Designing a nanobody against an archaeal LexA DNA-binding domain

This site asks a binder to handle opposite charges and exposed aromatic rings within one patch. On the target, an archaeal LexA repressor DNA-binding domain-containing protein, acidic and basic side chains project from a helix beside loops bearing phenylalanine and tryptophan. Covering those rings means approaching charged groups that are costly to bury without a partner. All structures and binding outcomes described here came from computation, and none was measured.

The target sequence was: MTCELSEYELDILYKIVRKNRWCKKHISQDDIVRGFPSHDIGIYKNAIKSLIKKGLLVCYKSKGRNDVCIPKRNRATIIEIFDAHNFEIWFIR

The starting nanobody was: QVQLVESGGGLVQAGGSLRLSCAASGSNYSFDTMGWYRQAPGKERELVAAIDFTDGSTYYADSVKGRFTISRDNAKNTVYLQMNSLKPEDTAVYYCAAVIHYRGRRYWGQGTQVTVSS

Backbone model:
Amino acid sequence: MTCELSEYELDILYKIVRKNRWCKKHISQDDIVRGFPSHDIGIYKNAIKSLIKKGLLVCYKSKGRNDVCIPKRNRATIIEIFDAHNFEIWFIR
Amino acid sequence: QVQLVESGGGLVQAGGSLRLSCAASGSNYSFDTMGWYRQAPGKERELVAAIDFTDGSTYYADSVKGRFTISRDNAKNTVYLQMNSLKPEDTAVYYCAAVIHYRGRRYWGQGTQVTVSS
Repeated sequence: MTCELSEYELDILYKIVRKNRWCKKHISQDDIVRGFPSHDIGIYKNAIKSLIKKGLLVCYKSKGRNDVCIPKRNRATIIEIFDAHNFEIWFIR
Repeated sequence: QVQLVESGGGLVQAGGSLRLSCAASGSNYSFDTMGWYRQAPGKERELVAAIDFTDGSTYYADSVKGRFTISRDNAKNTVYLQMNSLKPEDTAVYYCAAVIHYRGRRYWGQGTQVTVSS
């Protein structure tokens, strides 16, 4: 899989991994974007849509929210993406 | 942008101790992690120790457990590596690395040489 991801997409994936959301747990899109600069929130929300379209994230409906998570089958791909971009991932279990 | 300044390296006899410091210069950044990598001649850079700023959890490479201690100054973006019972195999350039909150990428310091003679 080609790892042509924007910095915003990488930030989203990293935050989801930091929060351990491997689809045993999921996270709301509002919670993902909280903590990024407020003027970039729209860009980050578009990055979430792009990651879903690429199959790296899946949507999970929960009480009228569209939560997301990284399916465990993508773990090797996510690690390859992060290694290719020199991301810090020592905390992955 | 972010500048990391290492200090404390040098030449030391086997069995000795050194304390490395790394300070983030001129920054109001929040960090997820800071840590230390090392690279010996002809070898790949390896993670030695790291500390997670969000929960205080730490990592140590097996080769340094019980001898090295990572710590931070809670009031500053500064980390320390206390290196005790040094061995010649600890000889390497030690690099500070830091990750800005939810950014994932490592920022690197310039490196500081640690040489352990037998």

Residues are numbered sequentially along each chain, without antibody numbering conventions. At the start, the binder's Asp32 and Asp52 formed salt bridges with the target's Arg18, while its Thr33, Leu47, Ala50, Asp52 and Tyr59 surrounded the target's Trp90. In CDR3, Arg103, Arg105 and Arg106 paired with the target's Asp11, Glu7 and Glu88, respectively. Each round mutated the working design, the best found up to that point, and was judged against it.

Carrying glycine in place of Ser57 and arginine in place of Tyr59, both in CDR2, the binder was predicted to attach less firmly. Tyr59 had rested against the target's Trp90, which Ser57 only grazed. The variant could not be placed reliably on the target. Losing the aromatic neighbour or loosening the loop may have mattered, but the mutations were not separated, and both were dropped.

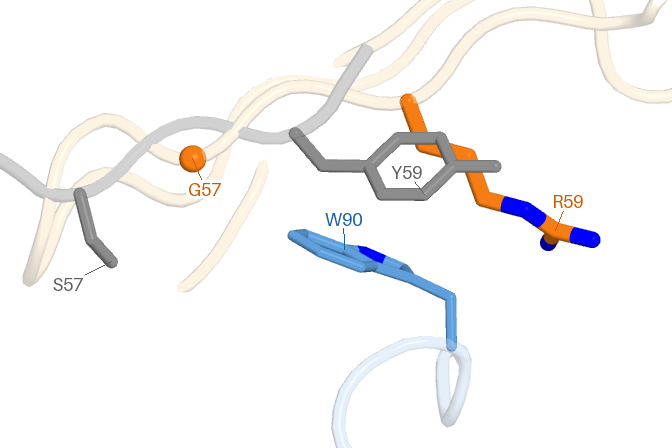
Arginine in place of Tyr59 and glycine in place of Ser57 near the target's Trp90, with old side chains gray, new ones orange and target residues blue. Here and below, any dashes link polar atoms that lie close in one sampled model; the text follows the consensus of the predictions, so the two can differ.

Once phenylalanine stood in place of Thr33 in CDR1, the binder was expected to bind more tightly. Threonine had reached only the target's Trp90, whereas the ring also met Arg18, Glu88 and Phe91. A larger nonpolar side chain probably filled the space among them better, even though the binder's Asp52 lost its packing against Trp90. This became the working design.

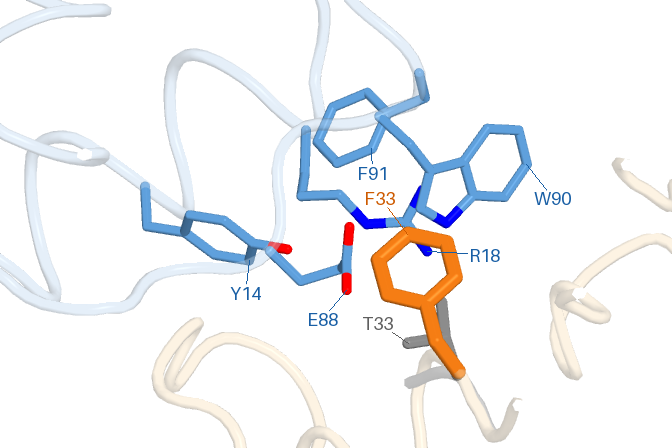
Phenylalanine in place of Thr33, with the target's Tyr14, Arg18, Glu88, Trp90 and Phe91.

The binder bearing proline in place of Arg103 was predicted to stick far worse than the working design. This CDR3 arginine had paired with the target's Asp11 and lain against Phe36. No dependable complex emerged for the variant, which was discarded. Proline removes a backbone hydrogen-bond donor and restricts the chain, so it may have distorted the loop next to Gly104, whose backbone bonded to the target's Glu88.

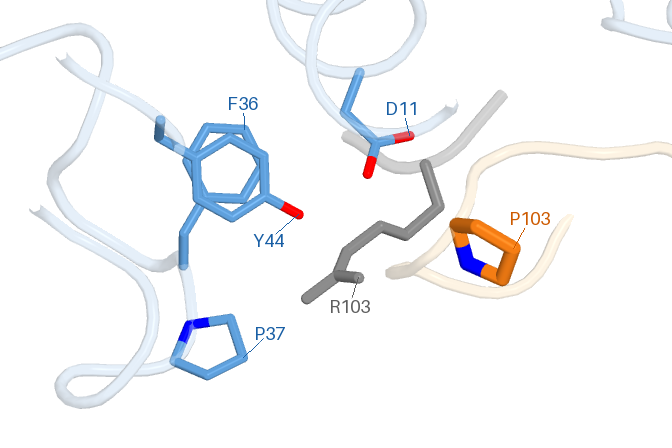
Proline in place of Arg103, with the target's Asp11, Phe36, Pro37 and Tyr44.

With glutamate in place of Asp32, methionine in place of Asp52 and phenylalanine in place of Ser57, predicted binding was much worse. Both aspartates had formed salt bridges with the target's Arg18, and Ser57 had sat at the edge of Trp90. Methionine removed a negative charge and phenylalanine added bulk, but the modelled arrangement was too uncertain to assign a cause. None was kept.

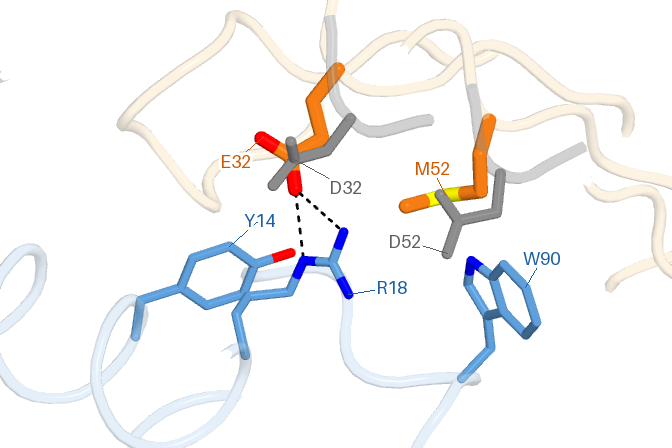
Glutamate in place of Asp32 and methionine in place of Asp52, with the target's Tyr14, Arg18 and Trp90.

When serine in place of Asp32 was introduced into the working design, predicted binding declined. The short, neutral side chain gave up the salt bridge and hardly reached the target's Arg18. The binder's Phe33 also lost its packing against Arg18 and Phe91, and Ala50 drew away from Trp90, suggesting that the acid helped seat its neighbours. New CDR3 contacts evidently did not compensate, and Asp32 stayed.

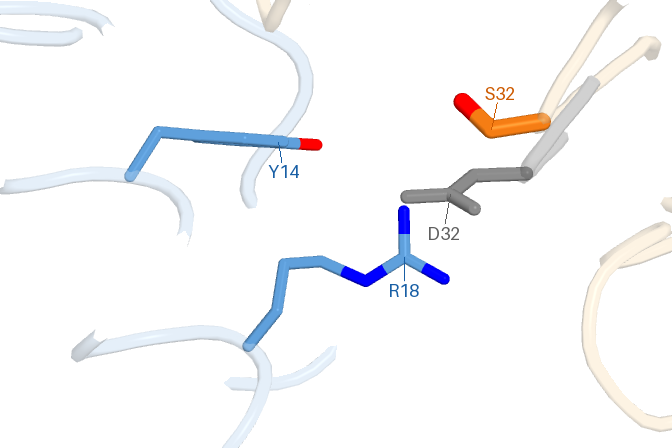
Serine in place of Asp32, with the target's Tyr14 and Arg18.

Carrying glutamine in place of Arg103, the binder was expected to attach about as firmly as before. The salt bridge to the target's Asp11 and the packing against Phe36 disappeared, leaving a faint contact with Phe87. Positive charge therefore seemed dispensable here, and its loss alone was unlikely to explain the proline result. The working design was unchanged.

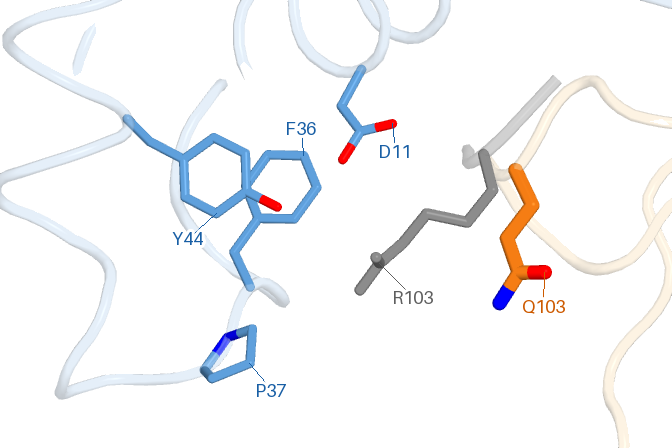
Glutamine in place of Arg103, with the target's Asp11, Phe36, Pro37 and Tyr44.

Once the binder had glutamate in place of Asp32, lysine in place of Phe33 and glutamine in place of Arg106, it was predicted to bind far more loosely. Lysine put a positive charge where a ring had packed against the target's Arg18 and Trp90, while glutamine removed the charge that paired with Glu88. Either could have hurt, but without a trustworthy structure or separate variants no mutation could be singled out. All were abandoned.

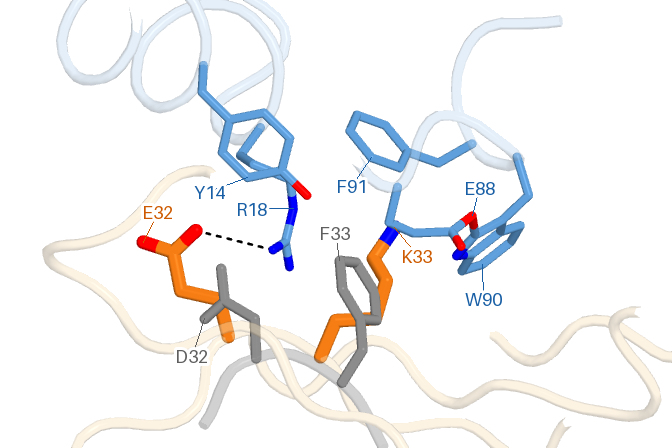
Lysine in place of Phe33 and glutamate in place of Asp32, with the target's Tyr14, Arg18, Glu88, Trp90 and Phe91.

The binder bearing phenylalanine in place of Tyr59 was modelled as sticking about as well as the working design. Either ring lay against the target's Trp90, so the hydroxyl appeared to contribute little. Tyrosine was retained.

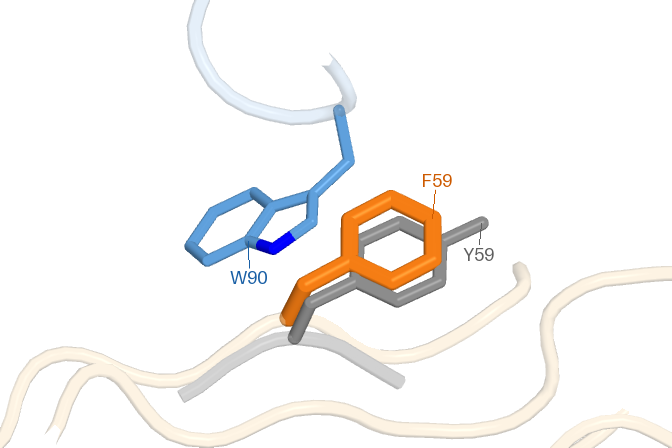
Phenylalanine in place of Tyr59, with the target's Trp90.

With lysine in place of Arg106 in CDR3, predicted binding was essentially unaffected. Lysine lost the salt bridge to the target's Glu88 but still packed against it, and kept hydrogen bonds to Asn86 and the Phe87 backbone. It also no longer sat close to the target's like-charged Arg93, which may have offset the loss. The mutation was not adopted.

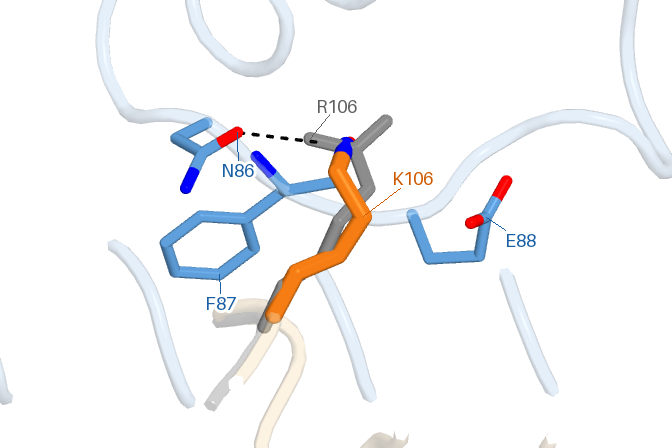
Lysine in place of Arg106, with the target's Asn86, Phe87 and Glu88.

When aspartate in place of Arg103 entered the working design, computed binding weakened. The former salt bridge and packing gave way to glancing contacts with the target's Asp11, Tyr14 and Phe87. The binder's Arg105 picked up a salt bridge to Asp11 but lost its hydrogen bond to the His85 backbone. Since neutral glutamine had been tolerated, repulsion from Asp11 was a plausible cause. Arg103 remained.

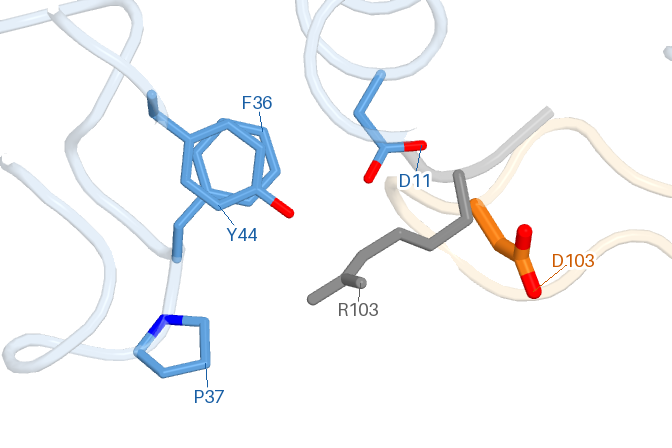
Aspartate in place of Arg103, with the target's Asp11, Phe36, Pro37 and Tyr44.

Carrying isoleucine in place of Phe53, the binder was predicted to attach with roughly equal firmness. Neither side chain at this CDR2 position made lasting contact with the target, consistent with the lack of effect. Phenylalanine stayed.

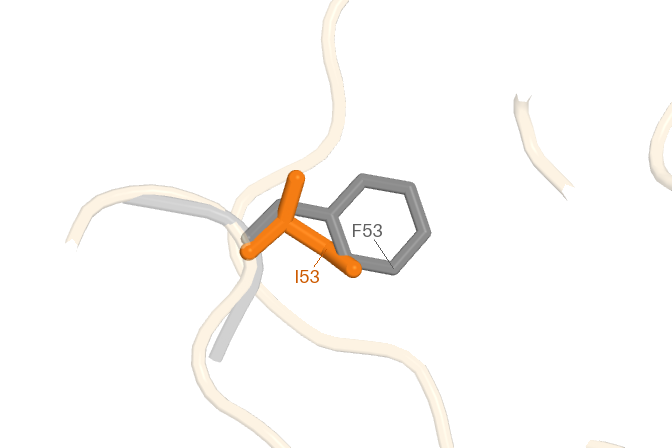
Isoleucine in place of Phe53, with no target residue close enough to be drawn.

Once aspartate stood in place of Thr54 in CDR2, the binder was expected to hold the target more tightly. A hydrogen bond to the target's Arg18 became a salt bridge, and the added charge attraction probably accounted for the gain. The binder's Arg106 also rearranged its hydrogen bonding to Asn86. Asp54 joined the working design.

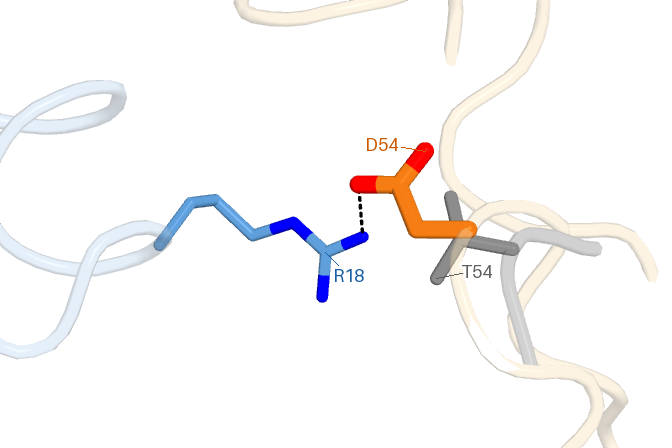
Aspartate in place of Thr54, with the target's Arg18.

The binder bearing isoleucine in place of Phe33 and tryptophan in place of Arg103 was predicted to stick better than the working design. Isoleucine kept the same packing partners as phenylalanine. Tryptophan traded the salt bridge with the target's Asp11 for a hydrogen bond, lost a hydrogen bond to Tyr44, and packed against Pro37 as well as Asp11 and Phe36. The binder's His101 newly bonded to the Gly35 backbone and met Phe36. Fuller coverage of that target loop may have helped, though neither mutation was tested alone. Both were carried forward.

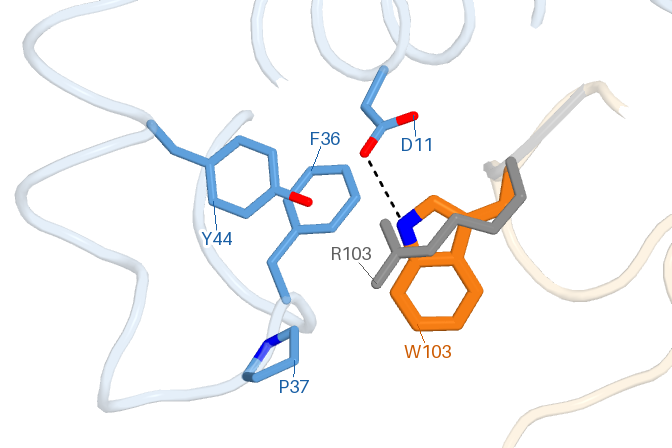
Tryptophan in place of Arg103, with the target's Asp11, Phe36, Pro37 and Tyr44.

With serine in place of Asn28 in CDR1, predicted binding was little changed. Neither residue engaged the target consistently, and the binder's Val99 lost its packing against the target's Tyr14 at no evident cost. Asparagine was kept.

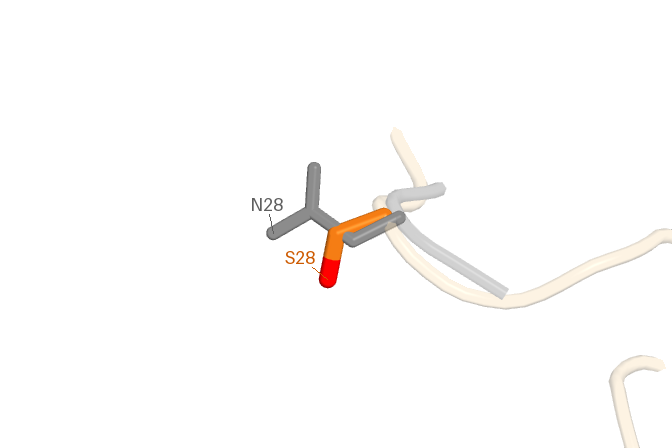
Serine in place of Asn28, with no target residue close enough to be drawn.

When isoleucine in place of Ala50 was introduced into CDR2, predicted binding fell sharply. The larger side chain reached the target's Glu88 as well as Trp90, but its neighbours suffered: Ile33 lost contact with Phe91, Asp52 with Trp90, and Asp54 lost its salt bridge to Arg18. The branched group probably crowded an already filled space. Alanine remained.

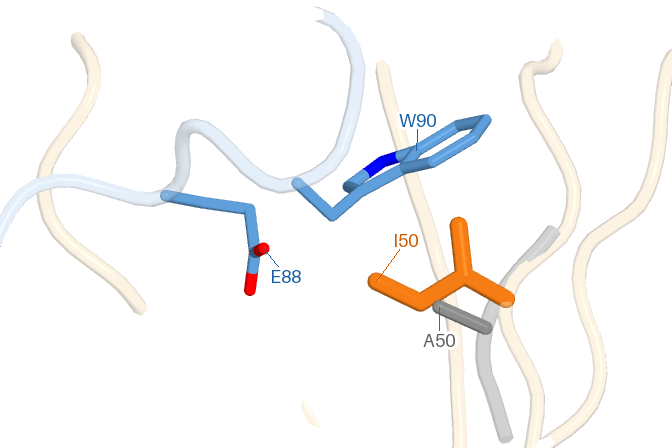
Isoleucine in place of Ala50, with the target's Glu88 and Trp90.

Carrying glutamate in place of Asp32, threonine in place of Asp54 and glycine in place of Thr58, the binder was expected to attach more firmly. By then Asp32 only brushed the target's Arg18, and the longer glutamate restored a salt bridge, while the return to Thr54 surrendered one. Position 58 stayed marginal to Trp90. This exchange did not clearly explain the gain, and no single mutation could be credited. All three entered the working design.

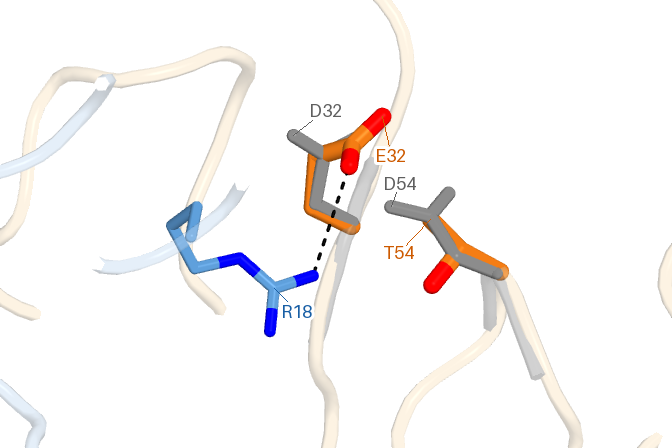
Glutamate in place of Asp32 and threonine in place of Asp54, with the target's Arg18.

Once phenylalanine stood in place of Tyr29 in CDR1, the binder was predicted to bind much more loosely. Tyrosine had only skimmed the target's Gly35 and Pro37, and phenylalanine made no sustained contact. Yet the binder's His101 lost its Gly35 hydrogen bond and Phe36 packing, and Ile33 came off Trp90, although Tyr102 gained contact with Gly35. Direct contacts did not account for so large a loss; the hydroxyl may have helped position the binder's loops. Tyr29 stayed.

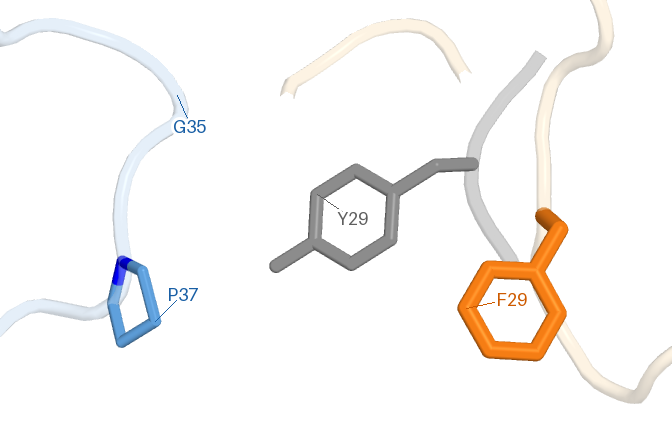
Phenylalanine in place of Tyr29, with the target's Gly35 and Pro37.

The best design overall differed from the start by Glu32, Ile33, Gly58 and Trp103. It was predicted to bind far better than the starting nanobody, with a confidently modelled interface.

Its sequence was: QVQLVESGGGLVQAGGSLRLSCAASGSNYSFEIMGWYRQAPGKERELVAAIDFTDGSGYYADSVKGRFTISRDNAKNTVYLQMNSLKPEDTAVYYCAAVIHYWGRRYWGQGTQVTVSS

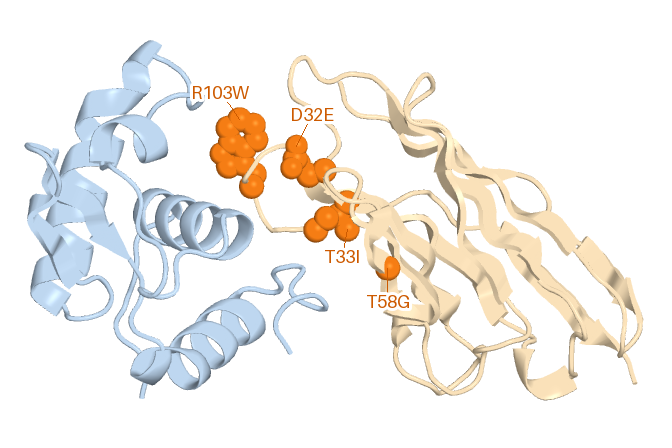
The whole final complex, with the target pale blue, the binder pale orange and side chains differing from the start as orange spheres.

The predictions favored acidic partners for the target's Arg18, supplied in the end by Glu32 and Asp52, with Asp54 helpful in an earlier background. Around the target's Trp90 they favored a close nonpolar fit: phenylalanine or isoleucine at binder position 33, a small residue at 50, and either tyrosine or phenylalanine at 59. At 103, tryptophan, introduced alongside Ile33, offered a hydrogen bond to the target's Asp11 and a broad surface for Phe36 and Pro37. The target's Glu7 and its stretch from His85 to Glu88 were held by the binder's Tyr37, Gly104, Arg105 and Arg106; of these only 106 was varied, and it tolerated lysine. The predictions argued against serine at 32, a bulky branched residue at 50, proline or aspartate at 103, and removing the hydroxyl of Tyr29, however peripheral it looked.